The target is the epsilon subunit of the F1 part of ATP synthase from Candidatus Trichorickettsia mobilis, possibly a single domain of it. The site is a surface of beta strands and adjoining loops, and the binder is a helical miniprotein of 92 residues. All structures and outcomes described here are computed predictions, not measurements.

Target sequence: MDKKATILVNIVTPTSLLVSCQASMVIIPGEEGEFGVLPRHMLLISNLSAGIVKITKNGDILRYFVDGGIAQVTETAVNILTEFSVNLAVEQKNIIIEKINNYKAELEKANDQLYMDLICSNIARYEAMLRYIRQ

Starting binder sequence: SKLTKEEVASIFLTMAINAITNRDDEDAAEEFREKVREIIRKVREDLAEVSGEGGEAIDFMEENIPDDPAEQVSFLLKLYKVVIRLIDERER

Co-folded model of the target and the binder:
């Protein structure tokens, strides 16, 4: 039985090691464009844009939204460090829409510019997520 | 002993994974602080003539190392950006 080469994928967030799995391929939203990683890839460090990490595992494609960060690629691993990531397969559109609407309502009440900027960043983040779920 | 961007990224990603996976270890916060101080010492040694905003940021961060794992991951992302900027400035 031939073993297929795999690469370890880790996605680290402030709250958890969200992903730790073996994959046959990973597609990464690099700052200068989306790129793919196969096992034994050359060493690479990339800043991430907001986008989708796509992990090919056992014939399935897992999709994780990331909101920026850093990716390190080695011959045996892809390590992603990000402030925010979620598994798009378990996100529900109506819940995301409700969060956006709640943030928009809070923005109308806000008087502090720093707080308003934080709210706008969250709105943009969830609106970006929603676009990827509808795709 | 010049720091490279690859070494910095590797160290910080390892530290972030350890911060999350070892969060229940009673010594975890002190071990994190010790690792951060080791990195800052190497930054100062390797980038000894750094001054201005980069040096001030490094000094401030060394005095404000968080104990909470979530804050530690966010701290590492911020420190990474500062250190990478300093390496870029060295290479000019």
């Amino acid at each position: 039985m031939d073993k297929k080469a795999t690469i370890l994928v880790n996605i680290v967030t402030p709250t958890s090691l969200l992903v730790s799995c073996q994959a046959s391929m990973v597609i990464i939203p690099g700052e200068e464009g989306e790129f793919g990683v196969l096992p034994r890839h050359m060493l690479l460090i990339s800043n991430l844009s907001a986008g989708i990490v796509k992990i090919t595992k056992n014939g399935d494609i897992l999709r994780y939204f990331v909101d920026g960060g850093i990716a390190q690629v080695t011959e045996t691993a892809v390590n992603i460090l990000t402030e925010f990531s979620v598994n798009l397969a378990v996100e529900q559109k109506n819940i995301i829409i409700e969060k956006i609407n709640n943030y928009k309502a809070e923005l109308e009440k806000a008087n502090d510019q720093l707080y308003m900027d934080l709210i706008c960043s969250n709105i943009a983040r969830y609106e970006a997520m929603l676009r990827y779920i509808r795709q | 002993s010049k720091l490279t961007k690859e070494e910095v990224a590797s160290i910080f990603l390892t530290m972030a994974i350890n911060a999350i996976t070892n969060r229940d270890d009673e010594d975890a916060a002190e071990e994190f602080r010790e690792k951060v101080r080791e990195i800052i010492r190497k930054v100062r040694e390797d980038l000894a003539e750094v001054s201005g905003e980069g040096g001030e940021a490094i000094d401030f961060m060394e005095e404000n190392i968080p104990d909470d794992p979530a804050e530690q991951v966010s701290f590492l992302l911020k420190l990474y950006k500062v250190v990478i900027r300093l390496i870029d400035e060295r290479e000019r």

The binder meets the site mainly through helices 1 and 4. Each candidate is built from, and compared with, the best design so far, called the working design. Replacements always refer to the binder.

Candidate 1, Arg23Ile + Val73Met, scores far below the starting design, and its placement on the target is unreliable. Loop residue Arg23 originally hydrogen bonds to the backbone of target Thr15, which an isoleucine side chain cannot do. Val73, in helix 4, rests against target Pro14, where methionine may be too long. Both replacements are dropped.

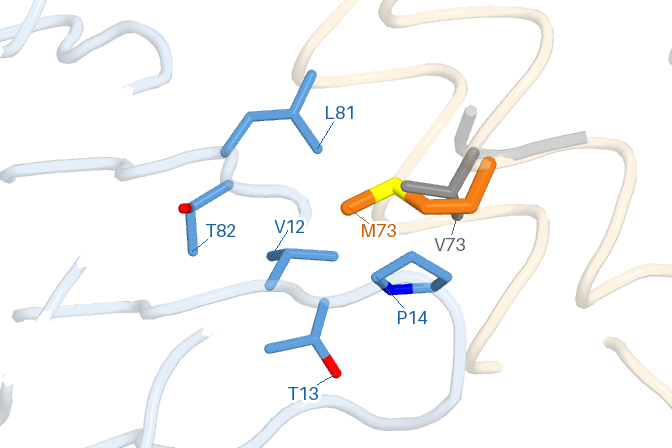
Val73Met near target Val12, Pro14 and Leu81, with the old side chain in gray, the new one in orange and target residues in blue. Each close-up shows one of several predicted models, with close polar atoms joined by dashes; the text goes by what most predictions agree on, which may be fewer bonds.

Candidate 2, Leu13Val + Ile20Met, scores above the starting design and becomes the working design. In helix 1, Val13 keeps leucine's contact with target Asn79 but gives up Gln72 and Leu81. Met20 stays on target Pro14 and Ser16 and exchanges Leu17 for Thr15, while binder Ile17 gains target Asn10. A shorter side chain paired with a more flexible one may seat the helix better.

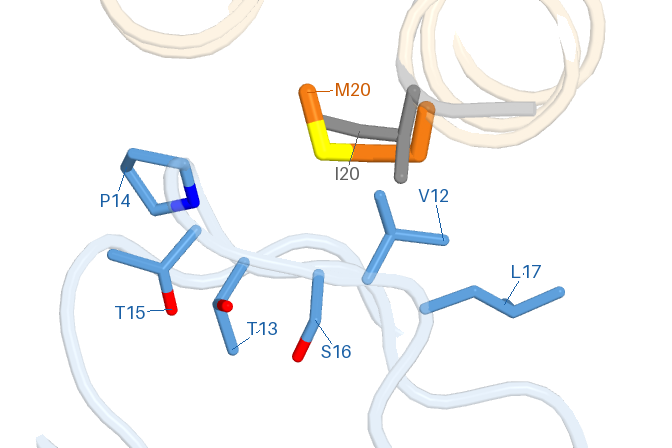
Ile20Met beside target Pro14, Thr15, Ser16 and Leu17.

With Ser10Ile + Ala70Ser, candidate 3 falls below the working design. Ile10 turns a glancing contact with target Gln72 into a fuller one, and Ser70, in helix 4, meets target Pro14 as alanine does. The contacts do not explain the decline, although isoleucine cannot offer the glutamine a side-chain hydrogen bond.

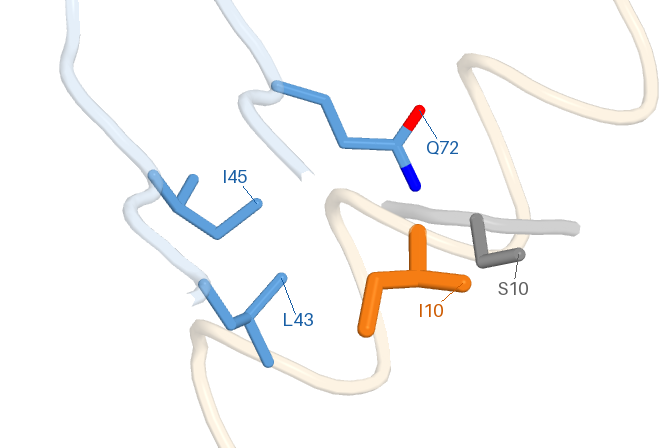
Ser10Ile near target Leu43, Ile45 and Gln72.

Glu6Leu + Val13Ala + Val73Trp puts candidate 4 far below the working design, with no dependable model of the complex. Glu6 only grazes target Ile45 and Gln72, whereas Val13 lies against target Asn79 and Val73 against Thr13 and Pro14. Alanine may leave a gap, and tryptophan may crowd the target's loop.

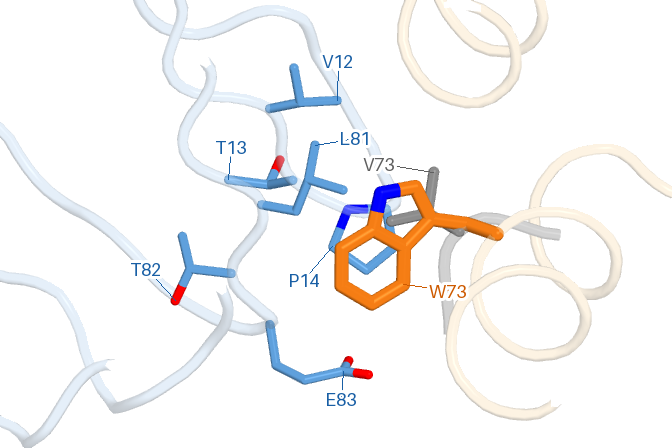
Val73Trp among target Thr13, Pro14, Leu81 and Glu83.

Candidate 5, Ser10Lys + Ala16Trp + Ile17Ser, scores far lower than the working design, and its binding position is uncertain. Lysine puts a long, charged side chain where serine skims target Gln72. Ala16 already touches target Leu81, so there is probably little room for tryptophan, and Ser17 removes much of the side chain that meets target Asn10.

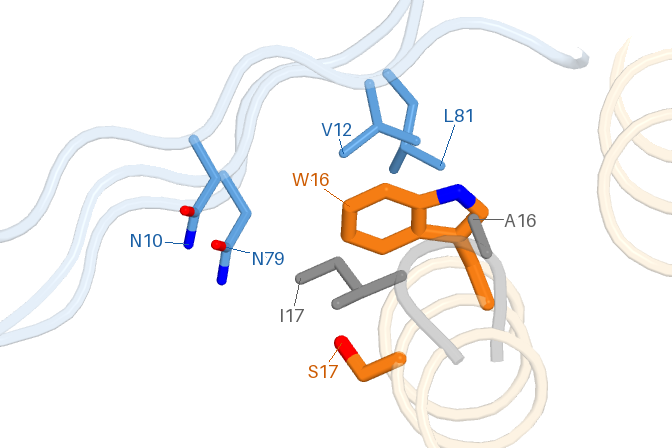
Ala16Trp and Ile17Ser near target Asn10, Val12, Asn79 and Leu81.

Candidate 6 carries Ala9Phe + Ser10Gln + Tyr80Thr and lands far below the working design, without a trustworthy placement. The small Ala9 and Ser10 face target Ile45 and Gln72, and enlarging them could push helix 1 away. In helix 4, threonine lacks the ring with which Tyr80 covers target Ile70.

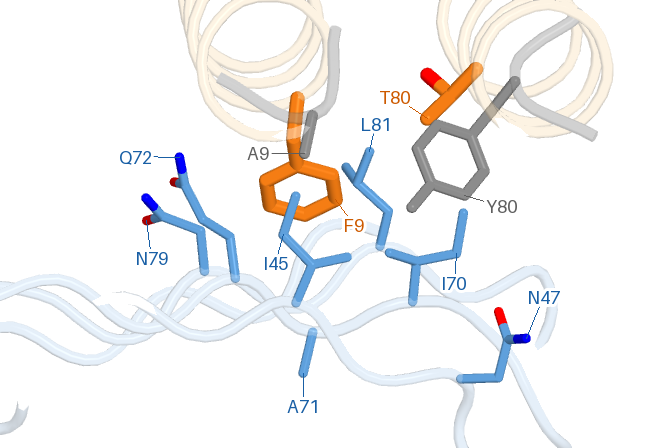
Ala9Phe and Tyr80Thr near target Ile45, Asn47 and Ile70.

For candidate 7, Val73Ser + Leu77Ile, the score is far below that of the working design, and the complex cannot be modelled with confidence. Serine removes nonpolar surface from target Thr13 and Pro14. Leu77 fits against target Leu81, Thr82 and Glu83, and isoleucine, which branches closer to the backbone, may not reproduce that fit.

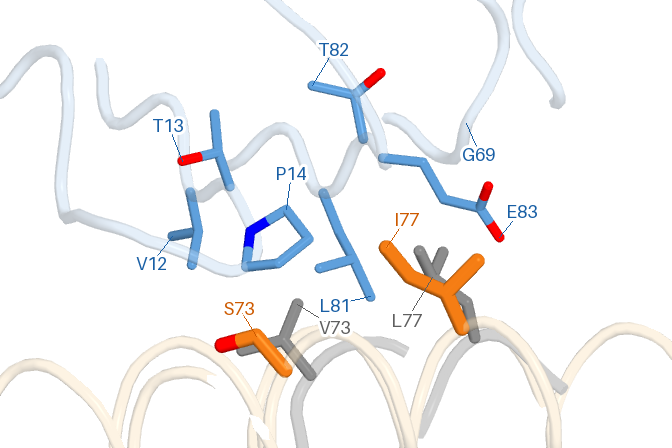
Val73Ser and Leu77Ile beside target Pro14, Leu81, Thr82 and Glu83.

Candidate 8, Ala9Glu + Ser74Arg + Leu77Phe, scores below the working design. Glu9 extends from target Ile45 to Ile70, Arg74 trades serine's hydrogen bond to target Glu83 for contact with Pro14, and Phe77 adds target Pro14 to leucine's partners. Binder Ser10 gains a hydrogen bond to target Gln72, but Arg23 loses its bond to target Thr15 and Ala70 leaves target Pro14. Placing a charge against two isoleucines may be costly, or the ring may displace its neighbors.

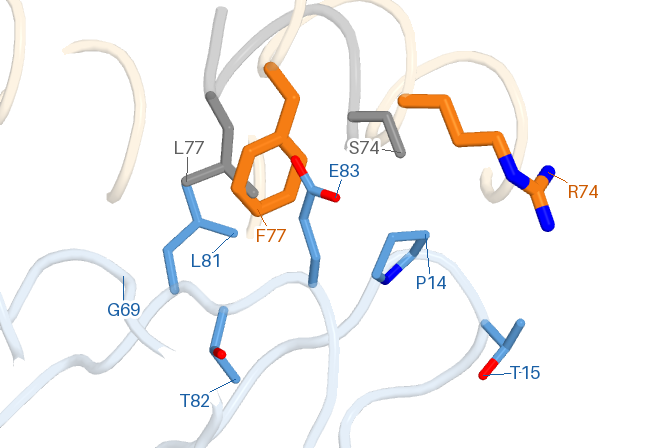
Ser74Arg and Leu77Phe near target Pro14, Leu81 and Glu83.

Ile17Leu + Met20Lys + Ala70Ser leaves candidate 9 about level with the working design. Leu17 keeps target Asn10 and adds Val12 and Asn79. Lys20 lies along target Val12 and Ser16, and both it and Ser70 hydrogen bond to the backbone of target Pro14. Binder Tyr80 gains a bond to target Asn47, while Arg23 loses its bond to target Thr15. The new polar contacts bring no net benefit, and the replacements are not kept.

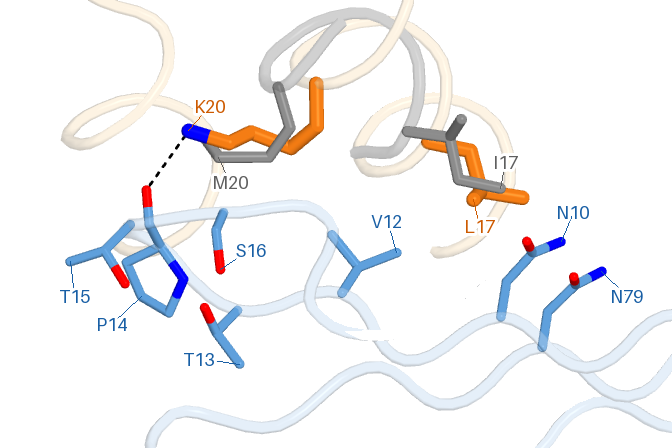
Ile17Leu and Met20Lys near target Asn10, Val12, Pro14 and Ser16.

Candidate 10, Glu6Asp + Ile17Leu + Gly55Met, scores above the working design and takes its place. Asp6 sits more closely on target Ile45 than glutamate does, and Leu17 spans target Asn10 and Val12. Position 55 makes no steady target contact, though methionine might stabilize helix 3. Binder Ser10 now hydrogen bonds to target Gln72, Val13 reaches target Ile70, and Met20 reaches target Val12. Ala9 and Ala70 loosen their contacts, and Arg23 loses its hydrogen bond. Closer seating of helix 1 may explain the gain, but no single replacement can be credited.

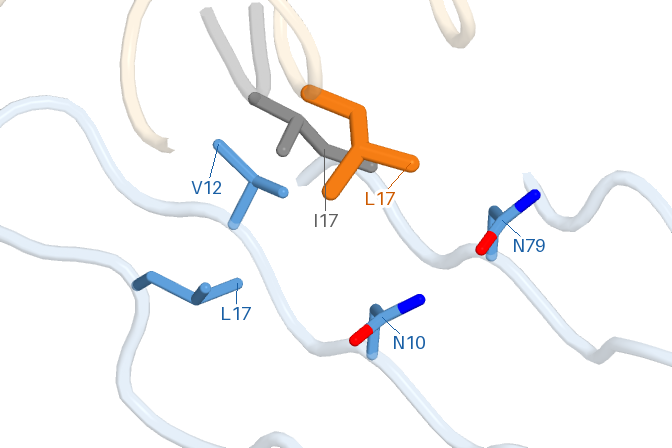
Ile17Leu near target Asn10, Val12 and Asn79.

Candidate 11, Val13Met + Met20Trp + Ala70Phe, drops far below the new working design and has no reliable placement. Val13 by now nestles among target Ile70, Gln72, Asn79 and Leu81, Met20 lies across target Val12, Pro14 and Ser16, and Ala70 brushes target Pro14. All three replacements add bulk, which these spaces may not accept.

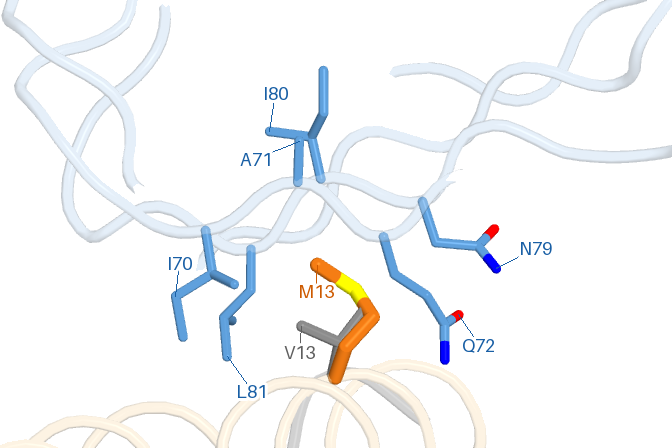
Val13Met, laid onto the earlier design's pose, near target Ile70, Gln72, Asn79 and Leu81.

With Thr14Asp + Lys78Arg, candidate 12 scores about the same as the working design and is not adopted. Asp14, in helix 1, preserves threonine's hydrogen bond to target Gln72, and neither residue at position 78 of helix 4 steadily touches the target, consistent with a neutral result.

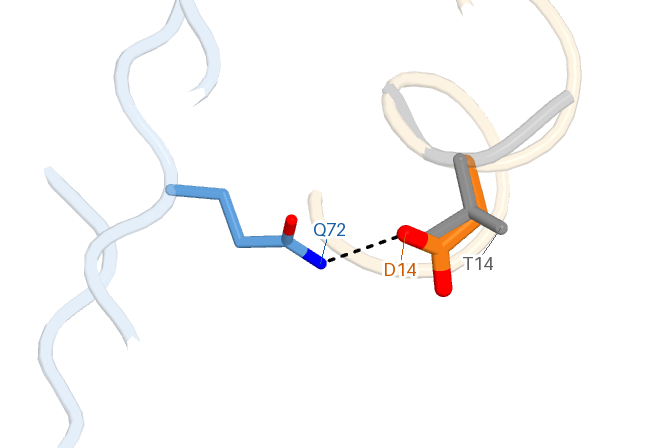
Thr14Asp beside target Gln72.

Met20Phe + Val73Asn places candidate 13 far below the working design, and the predicted arrangement is doubtful. Both original residues lie against target Val12 and Pro14. A rigid ring may follow that surface less well than methionine, and asparagine brings a polar amide to a largely nonpolar patch.

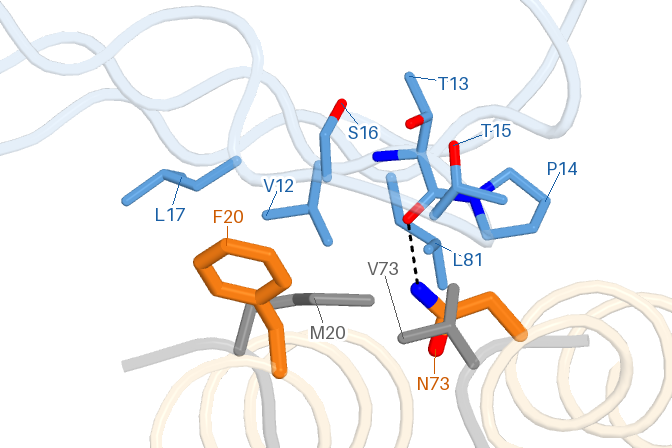
Met20Phe and Val73Asn around target Val12, Pro14 and Ser16.

Candidate 14, Ser10Asp + Leu77His + Tyr80Met, scores far below the working design and yields no credible pose. Aspartate may disturb the hydrogen bonding of Ser10 to target Gln72, and histidine is more polar than the leucine lying against target Leu81 and Glu83. Methionine lacks both the hydroxyl that Tyr80 offers target Asn47 and the ring it lays on target Ile70.

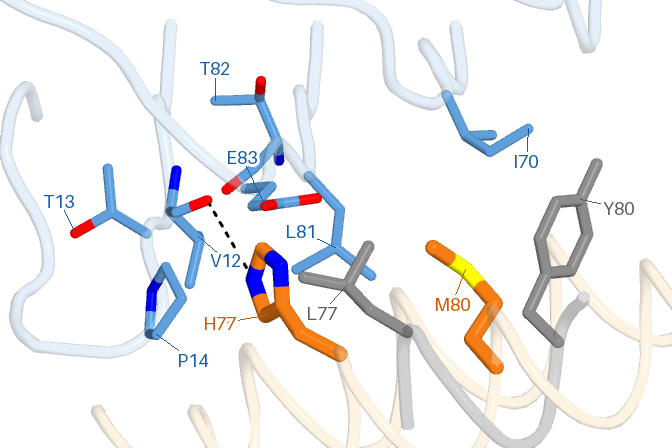
Leu77His and Tyr80Met near target Ile70, Leu81 and Glu83.

Candidate 15, Met20Asn + Ala70Tyr + Tyr80Trp, comes in far below the working design. Asn20 retains target Ser16 but loses Val12 and Pro14, and Tyr70 meets target Thr15 instead of Pro14. Trp80 preserves tyrosine's interactions with target Asn47 and Ile70. Gains elsewhere, including a hydrogen bond from binder Ser74 to target Glu83, do not compensate. Lost nonpolar coverage at position 20 is a plausible cause.

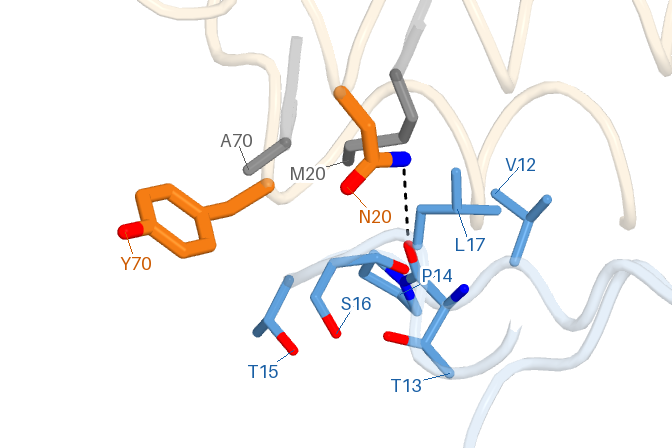
Met20Asn and Ala70Tyr near target Val12, Pro14, Thr15 and Ser16.

Candidate 16, Ala9Gly + Ala16Gly + Ser74Arg, scores above the working design and replaces it. Gly9, like alanine, only skims target Ile45 and Ile70, and Gly16 has a lighter contact with target Leu81. Arg74 rests on target Pro14, which serine hardly reaches. Binder Ala70 regains target Pro14 and Leu77 gains target Ile70, while Val73 shifts from target Val12 to Leu81, which binder Val13 leaves. Trimming helix 1 may let helix 4 settle closer. Arg74 also appears in the lower-scoring candidate 8, so its own contribution is uncertain.

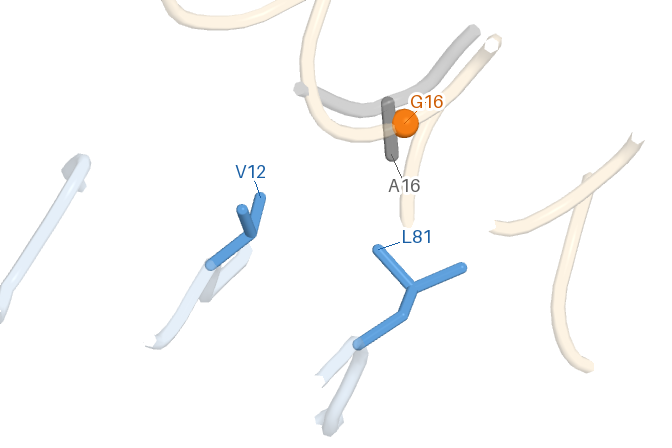
Ala16Gly opposite target Val12 and Leu81.

Candidate 16 is the best design overall. It combines the replacements of candidates 2, 10 and 16, scores far above the start, and has a confidently predicted interface in which binder Arg23 again hydrogen bonds to the backbone of target Thr15.

Final binder sequence: SKLTKDEVGSIFVTMGLNAMTNRDDEDAAEEFREKVREIIRKVREDLAEVSGEGMEAIDFMEENIPDDPAEQVRFLLKLYKVVIRLIDERER

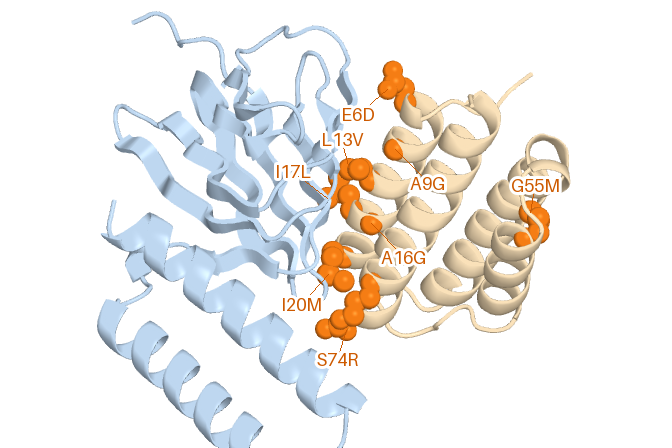
The final complex, with the target in pale blue, the binder in pale orange and side chains that differ from the start as orange spheres.

For this target, the predictions favor modest nonpolar side chains at the center of the interface, although every candidate combines replacements and individual preferences remain inferences. On helix 1, Val13 meets target Ile70, Gln72 and Asn79, Leu17 covers target Asn10 and Val12, and a long, flexible side chain such as Met20 lies across target Val12, Pro14 and Ser16. Binder positions 9 and 16 are best kept very small, with Asp6 against target Ile45 and Ser10 hydrogen bonding to target Gln72. On helix 4, Ala70, Val73 and Arg74 surround target Pro14, Leu77 covers target Ile70 and Leu81, and Tyr80 supplies a ring for target Ile70 and a hydrogen bond for Asn47.

The predictions disfavor aromatic bulk at binder positions 9, 16, 20, 70 and 73, larger side chains at 10, polar ones at 73 and 77, and loss of the ring at 80. Every candidate that replaces Val73 scores far below its working design, making that valine a prudent residue to keep.